Redesigning a Minibinder Against Superoxide Dismutase [Cu-Zn]

The target is superoxide dismutase [Cu-Zn], possibly one domain of it: MRSAKSILTSSIITATLWALQCSAADPHAQAHQAAWSAVTKAVAAIHATQGNKCHGTVQFSQVGDKVKVVATIEGLTPNQKHAIHIHETGDCTSADGMSAGGHYNPEGHQHGLVSAGKRHAGDLGNLQADANGKAHYEVTVDNISLVGLKNPILGRAVIIHAKEDDGGQPVGNAGARLGCGVIGIAKSSP
The binder is a 65-residue minibinder, and the starting design reads: QYREYDRAMEILFEYFGADFFKKNPKFKKIPKLNKAPDPDSDDYEEFVELFEELLEEYKRRRRRR

A model of the two together, with the target as the first chain:
């Protein structure tokens, strides 16, 4: 009978060789893995909902296990905060943006601001609009990824709201949806 | 099941906003998020009636667009 140490060592080596063989033995799987691993940038082009002027871009960059979010938005109510969330459905077809569904929350957490540890995967905090209704917002978060298994965001929607996310339950009382954009693959630089 | 309920209620709470629920306190009886009521509970029929009333108001408001 093999010793427990010998059995454990054999299993580890076998699993390692199997993983390497599966990757090497299937060029189609290797090409797929390489293509998805190459997705390091995504973007949502924000278009106004009916009756609103909200527009701009929200860019996402994969930086190791974190995502850097850069929002550049115009057409906001001046001198106030506006909630920014990722919604579960990449569907901006309804006039009011409600086709995007609820907040992206695959882990079933309660709502929160970015400072809250456990929160909706889509909880991105607030933009600050200047006197001209323009906002530039940067945040780096660790609870999502562009692709893969950690709450992937590709194909979801970004919503910019009329009011501040106050951090309260269930959804921050952020009001009407002003702008909506689907998160798609962006051209990688350079 | 419970995930579908929570998602629906989050959409409705966002749509109506806190002021609506302050002015319509009967809807505060709708169960907490993460806990759809047990169909065998004494309160189930009241929950269904309130939830359907809220959904109908949501649909009515969206039809005006």
């Amino acid at each position: 009978m093999r010793s427990a140490k010998s059995i454990l060592t054999s299993s580890i080596i076998t699993a390692t060789l199997w993983a390497l063989q599966c990757s090497a033995a299937d060029p189609h799987a290797q090409a797929h893995q390489a293509a998805w691993s190459a997705v390091t940038k995504a973007v949502a082009a924000i278009h106004a909902t009916q009756g609103n002027k909200c527009h701009g871009t929200v860019q996402f960059s994969q930086v190791g296990d974190k995502v850097k979010v850069v929002a550049t938005i115009e057409g906001l109510t001046p001198n106030q905060k506006h909630a920014i969330h990722i919604h579960e459905t990449g569907d901006c077809t309804s006039a009011d943006g409600m086709s995007a569904g609820g907040h992206y929350n695959p882990e079933g957490h309660q709502h929160g601001l970015v400072s809250a540890g456990k929160r909706h995967a889509g909880d991105l905090g607030n933009l600050q609009a200047d006197a001209n209704g323009k906002a530039h917002y940067e945040v780096t978060v660790d609870n999502i990824s562009l692709v893969g298994l950690k709450n992937p965001i590709l194909g979801r929607a970004v919503i910019i709201h009329a009011k501040e996310d106050d951090g309260g339950q269930p959804v921050g009382n952020a009001g009407a949806r002003l702008g909506c954009g689907v998160i798609g693959i962006a051209k990688s630089s350079p | 099941q419970y995930r579908e309920y929570d998602r629906a209620m989050e959409i409705l709470f966002e749509y109506f906003g806190a002021d609506f629920f302050k002015k319509n306190p009967k809807f505060k009886k709708i169960p907490k998020l993460n806990k759809a009521p047990d169909p065998d509970s004494d309160d189930y029929e009241e929950f269904v009636e309130l939830f359907e009333e809220l959904l109908e108001e949501y649909k009515r408001r969206r039809r005006r667009r």

The structures here are computed models, and each verdict comes from predicted interface scores, not from measured affinities.

1. Problem: The first variant carries M9Y + A18I, with position 9 on the binder's first helix and position 18 on its second. Is the effect of M9Y + A18I on predicted affinity positive, negative, or null? Solution: Positive; the variant is predicted to bind better than the starting design, so both edits are carried forward. Met9 has no steady contact with the target, while Tyr9 lies against the target's Pro170. Ala18 makes a hydrogen bond through its backbone to the target's Asn173, and Ile18 only grazes that residue. The gain probably owes something to the new aromatic contact with proline, though the pair was not separated.

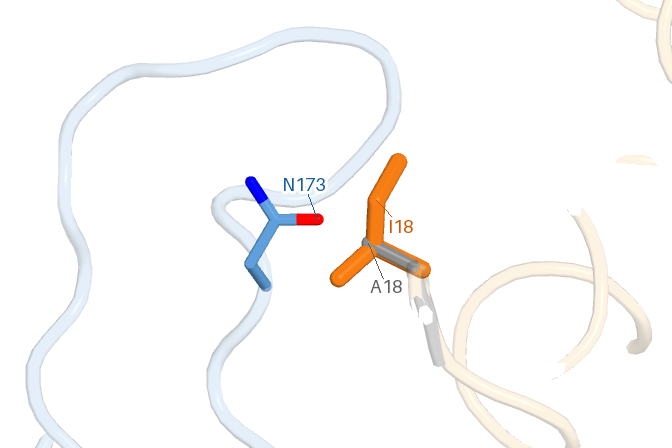
Close-up of A18I beside the target's Asn173, with the old side chain in gray, the new one in orange and the target in blue. Throughout, dashed lines are the polar contacts of just the one model drawn; the text goes by what most predictions agree on, which may be fewer bonds.

2. Problem: Next come F13H, on the first helix, and N34T, in a loop. Does the F13H + N34T variant represent a predicted improvement in binding to the target? Solution: No; predicted binding is neither better nor worse, and the working design stays as it was. Phe13 rests on the target's Pro170, and His13 does the same. Asn34 has only a faint touch on the target's Gln110, which Thr34 loses. Histidine is also a flat aromatic ring, which may be why it can stand in for phenylalanine against the proline.

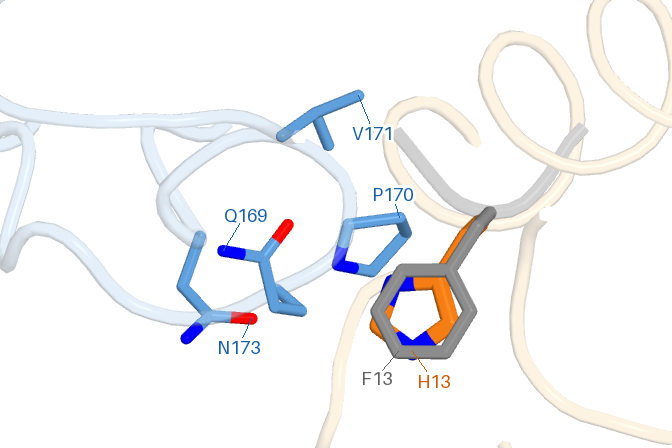
Close-up of F13H with the target's Gln169, Pro170, Val171 and Asn173.

3. Problem: F13H returns, now with D6W, also on the first helix. Can you tell me whether D6W + F13H improves or worsens predicted binding to the target? Solution: Neither; it looks neutral in the predictions, and neither edit is kept. His13 again holds the contact with Pro170. Asp6 does not engage the target, and the much larger Trp6 only skims Pro170. Elsewhere, the binder's Arg7 no longer lies against the target's Glu88, nor Glu14 against Val171. A large aromatic side chain seems to add little here without a firm surface to rest on.

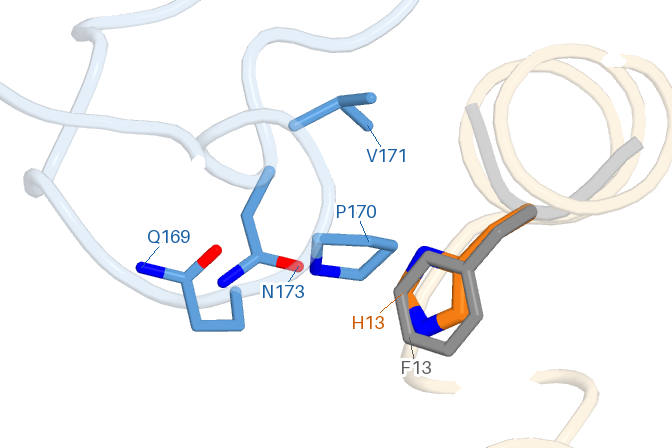
Close-up of F13H, from the variant that also carries D6W, with the target's Gln169, Pro170, Val171 and Asn173.

4. Problem: This variant combines F13H with D42E, in a loop, and V48L, on the fourth helix. What's the predicted binding verdict on F13H + D42E + V48L? Solution: Indifferent: no real change is expected, and the working design stands. His13 keeps its place on Pro170. Positions 42 and 48 are away from the target both before and after. Ile18 regains the backbone hydrogen bond to the target's Asn173, without any visible benefit to the prediction. The D42E swap keeps the negative charge and V48L stays greasy, so a small effect is unsurprising.

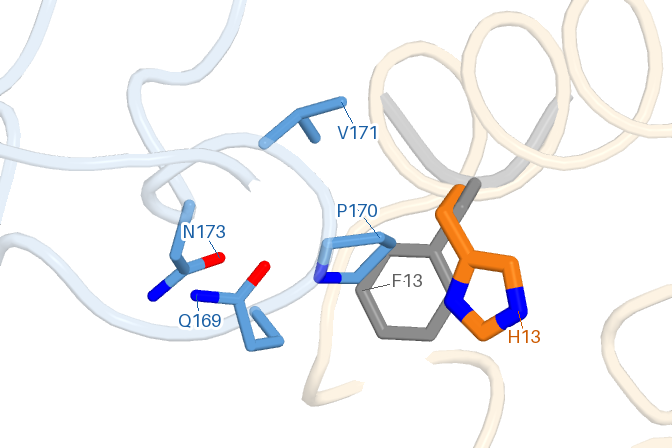
Close-up of F13H, from the variant that also carries D42E and V48L, with the target's Gln169, Pro170, Val171 and Asn173.

5. Problem: V48L is tried again, this time with E53D, both on the fourth helix. Say whether V48L + E53D raises predicted binding. Solution: It does, and both edits join the working design. Neither position meets the target in either version. The one new contact is at a distance, where the binder's unedited Asn34 now lies against the target's Gln169. The contacts do not show how two edits so far from the interface would bring this about.

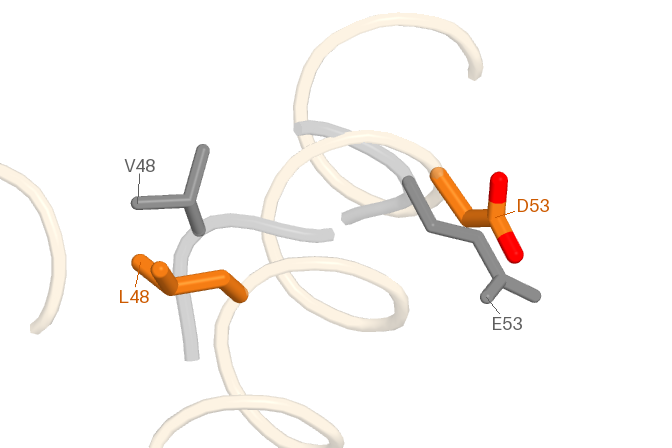
Close-up of V48L + E53D, where no target residue is close enough to be drawn.

6. Problem: Three edits arrive together: L33F and N34T in the loop, and F51L on the fourth helix. Is the effect of L33F + N34T + F51L on predicted affinity positive, negative, or null? Solution: Positive, and all three are carried forward. Thr34 keeps Asn34's contact with the target's Gln169. Leu33 only brushes Pro170, and Phe33 does not hold on to it; position 51 is clear of the target throughout. Tyr9 gains contact with Pro170, while Glu10 loses its own contact there and Tyr58 loses Met98. With gains and losses this mixed, the contacts do not explain the improvement.

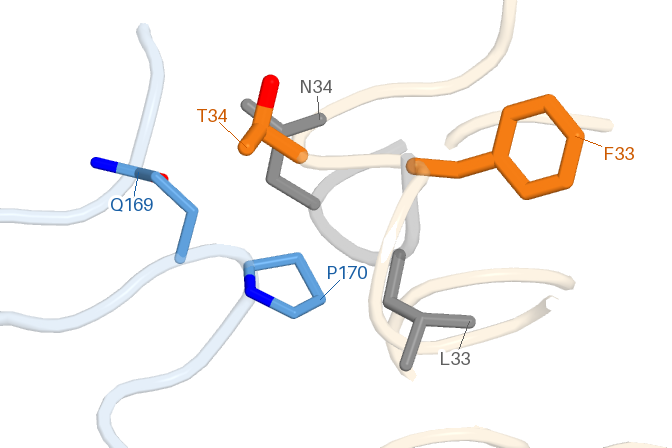
Close-up of L33F + N34T with the target's Gln169 and Pro170.

7. Problem: Attention moves to neighbors on the first helix, with E10K + I11V. Does this variant represent a predicted improvement in binding to the target? Solution: No, a regression is predicted, and the working design is unchanged. Glu10 has a hydrogen bond to the target's His120 and lies on Val171. Lys10 keeps Val171 and adds Pro170, but the hydrogen bond is gone. Ile11 sits firmly on Gly101 and Gly102, where the smaller Val11 makes only light contact. Tyr2 also loses Asn105 and Gly108. The lost hydrogen bond and the reduced bulk both plausibly contribute.

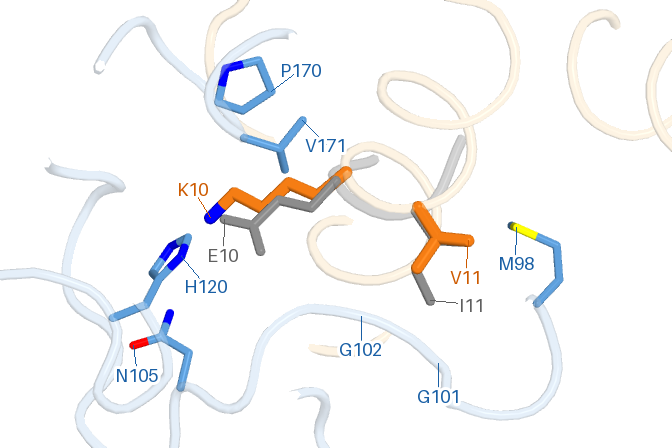
Close-up of E10K + I11V with the target's Met98, Gly101, Gly102, Asn105, His120, Pro170 and Val171.

8. Problem: The next variant carries E14I + Y15F, further along the same helix. Can you tell me whether E14I + Y15F improves or worsens predicted binding to the target? Solution: Worsens it, by a large margin, so neither edit is kept. In the working design, Glu14 forms a salt bridge with the target's Arg177 and touches His161, while Tyr15 lies on Met98. The variant has no reliably predicted placement on the target, so its new contacts cannot be read. Isoleucine has no charge to offer Arg177, a likely part of the problem, though Y15F is not cleared.

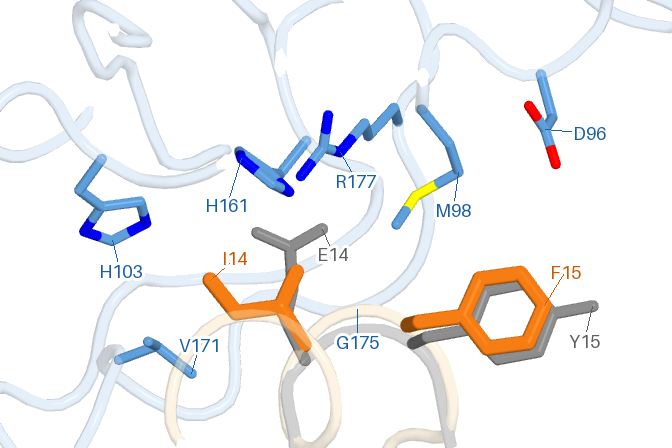
Close-up of E14I + Y15F, laid onto the earlier design's pose, with the target's Asp96, Met98, His103, His161, Val171, Gly175 and Arg177.

9. Problem: Back in the loop, the edits are K35R + A36M. What's the predicted binding verdict on K35R + A36M? Solution: Favorable: stronger binding is predicted, and both edits enter the working design. Lys35 hardly reaches the target's Gln110. Arg35 lies against it and hydrogen-bonds to the backbone of Gly108. Thr34 gains a hydrogen bond to Gln110, while Tyr2 loses Asn105 and Gly108. Position 36 has no steady contact either way. Arginine's larger, hydrogen-bonding head group probably suits this polar spot better than lysine's.

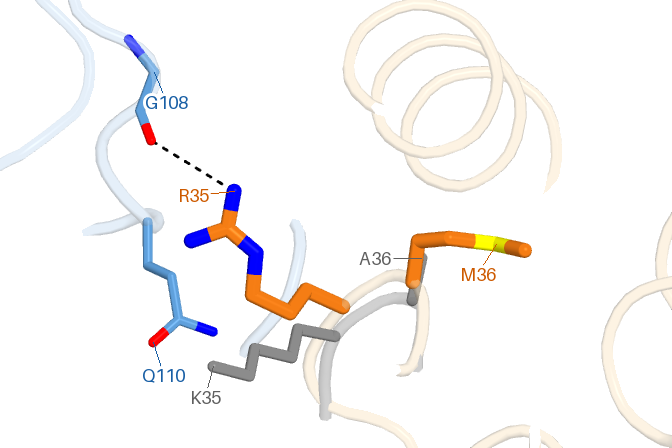
Close-up of K35R + A36M with the target's Gly108 and Gln110.

10. Problem: Two tyrosines change at once in Y15G + Y58F, one on the first helix and one on the fourth. Say whether Y15G + Y58F raises predicted binding. Solution: It doesn't; it lowers it greatly, and the working design is retained. Tyr15 rests on the target's Met98, which Tyr58 touches only lightly. The model gives no trustworthy pose for the variant. Glycine has no side chain to cover Met98, so Y15G is the likelier culprit, but the two edits were not tested apart.

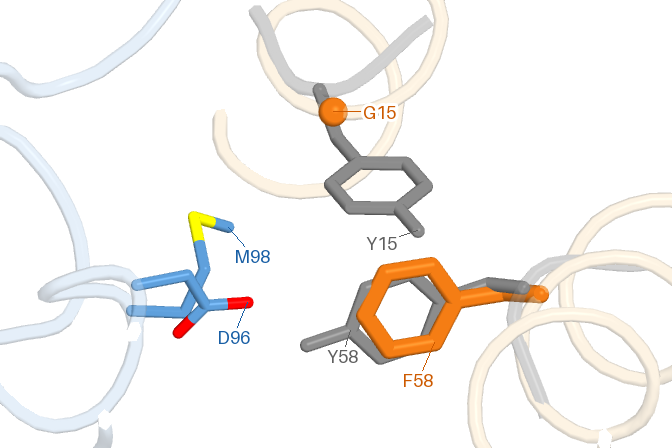
Close-up of Y15G + Y58F with the target's Asp96 and Met98.

11. Problem: Here the edits are D19E, on the second helix, and R64Q, on the fourth. Is the effect of D19E + R64Q on predicted affinity positive, negative, or null? Solution: Null, and the working design carries on without them. Neither position has a steady contact with the target before or after. The flat result fits that: D19E preserves a negative charge, and the positive charge removed by R64Q was not engaging the target.

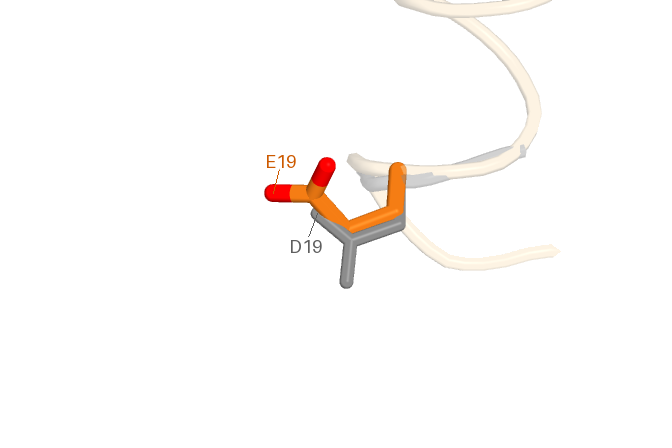
Close-up of D19E, where no target residue is close enough to be drawn.

12. Problem: This variant joins R35T in the loop, Y58W on the fourth helix and R65K at the chain's end. Does it represent a predicted improvement in binding to the target? Solution: No, a severe regression is predicted, and nothing is kept. Thr35 loses Arg35's hydrogen bond to the backbone of Gly108 and scarcely meets Gln110. Trp58 gives up Tyr58's slight touch on Met98. Lys65 does not keep Arg65's salt bridge with the target's Asp96, despite having the same charge. Thr34's hydrogen bond to Gln110 goes too. Losing two polar anchors together may account for much of the drop.

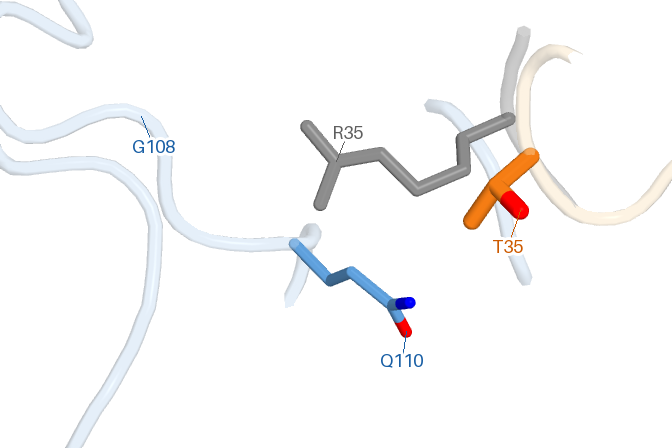
Close-up of R35T, from the variant that also carries Y58W and R65K, with the target's Gly108 and Gln110.

13. Problem: F13H comes back beside L12A, its neighbor on the first helix. Can you tell me whether L12A + F13H improves or worsens predicted binding to the target? Solution: Worsens it, and heavily, so the working design holds. Phe13 lies on Pro170, while Leu12 has no steady target contact. No dependable pose emerges for the variant. Since F13H was neutral in three earlier combinations, suspicion falls on L12A, perhaps because a small alanine weakens the binder's own packing. That remains an inference.

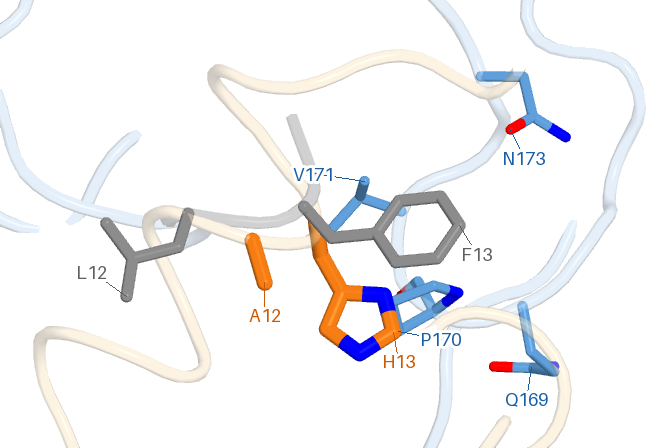
Close-up of L12A + F13H, laid onto the earlier design's pose, with the target's Gln169, Pro170, Val171 and Asn173.

14. Problem: Positions 10 and 11 are edited again, as E10Q + I11G. What's the predicted binding verdict on E10Q + I11G? Solution: Unfavorable: much weaker binding is predicted, and neither edit is kept. Gln10 stays on Val171 but trades Glu10's hydrogen bond to His120 for one to the backbone of His103. Gly11 gives up Ile11's contact with Gly101 and Gly102. The whole binder shifts, gaining contacts at Asn173 and Asp96 but losing Tyr15 on Met98 and the loop's hold on Gln110. Removing the greasy side chain at 11 probably helps unseat the helix.

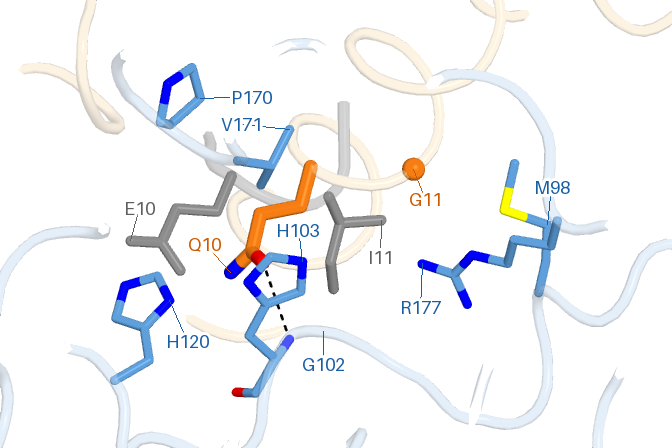
Close-up of E10Q + I11G with the target's Met98, Gly102, His103, His120, Pro170, Val171 and Arg177.

15. Problem: The last variant is R7Y + Y9R, on the first helix. Say whether R7Y + Y9R raises predicted binding. Solution: It doesn't; it lowers it sharply, and the working design stays put. Arg7 forms a salt bridge with the target's Glu88, and Tyr9 lies on Pro170. The variant's pose is too uncertain to read contacts from. Tyrosine cannot replace arginine's positive charge opposite Glu88, which likely hurts, but the share due to Y9R is unknown.

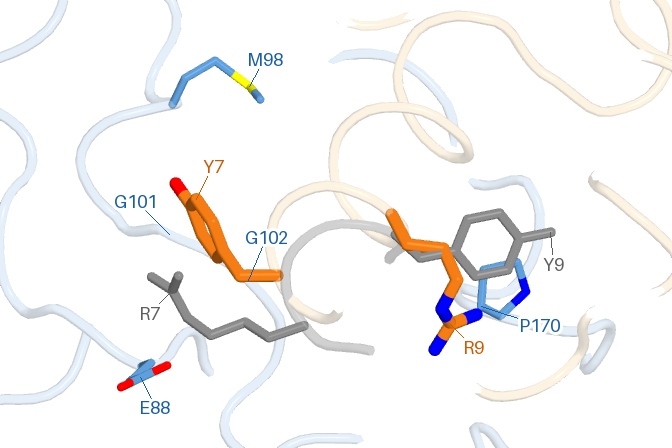
Close-up of R7Y + Y9R with the target's Glu88, Met98, Gly101, Gly102 and Pro170.

The overall best is the working design left by trial 9, with M9Y, A18I, L33F, N34T, K35R, A36M, V48L, F51L and E53D, and it is predicted to bind far better than the start: QYREYDRAYEILFEYFGIDFFKKNPKFKKIPKFTRMPDPDSDDYEEFLELLEDLLEEYKRRRRRR

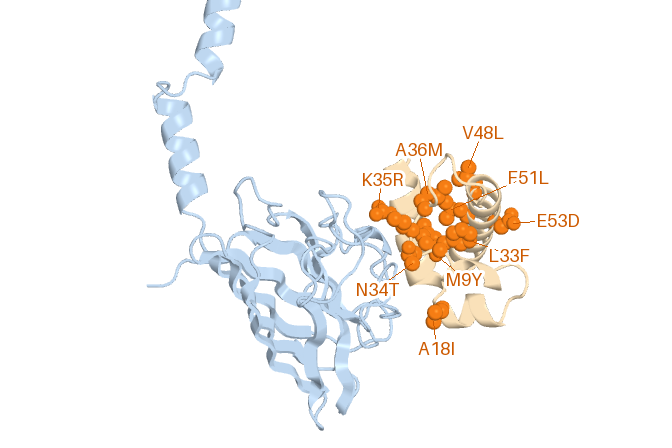
The whole final complex, with the target in pale blue, the binder in pale orange and the side chains that differ from the start shown as orange spheres.

What does this target want from a binder? The predictions favor a first helix that mixes charge with grease. Arg7 answers the target's Glu88, and Glu14 answers Arg177. Glu10 reaches His120, and both replacements there fared worse, though always alongside a change at 11. Position 11 appears to want isoleucine's bulk against Gly101 and Gly102, with the same caveat. Aromatic side chains suit Pro170 from positions 9 and 13, where phenylalanine and histidine look interchangeable, and Tyr15 covers Met98.

In the loop, Thr34 and Arg35 work the polar patch around Gly108 and Gln110, and arginine looks better than lysine or threonine at 35. Near the chain's end, Arg62 and Arg65 pair with Asp96; position 62 was never edited, and R65K was tried only in company.

The predictions advise against stripping the first helix down to glycine or alanine, or swapping its charged residues for uncharged ones. Edits away from the interface are harder to judge: some came with gains that the contacts do not explain, so they are worth testing one at a time.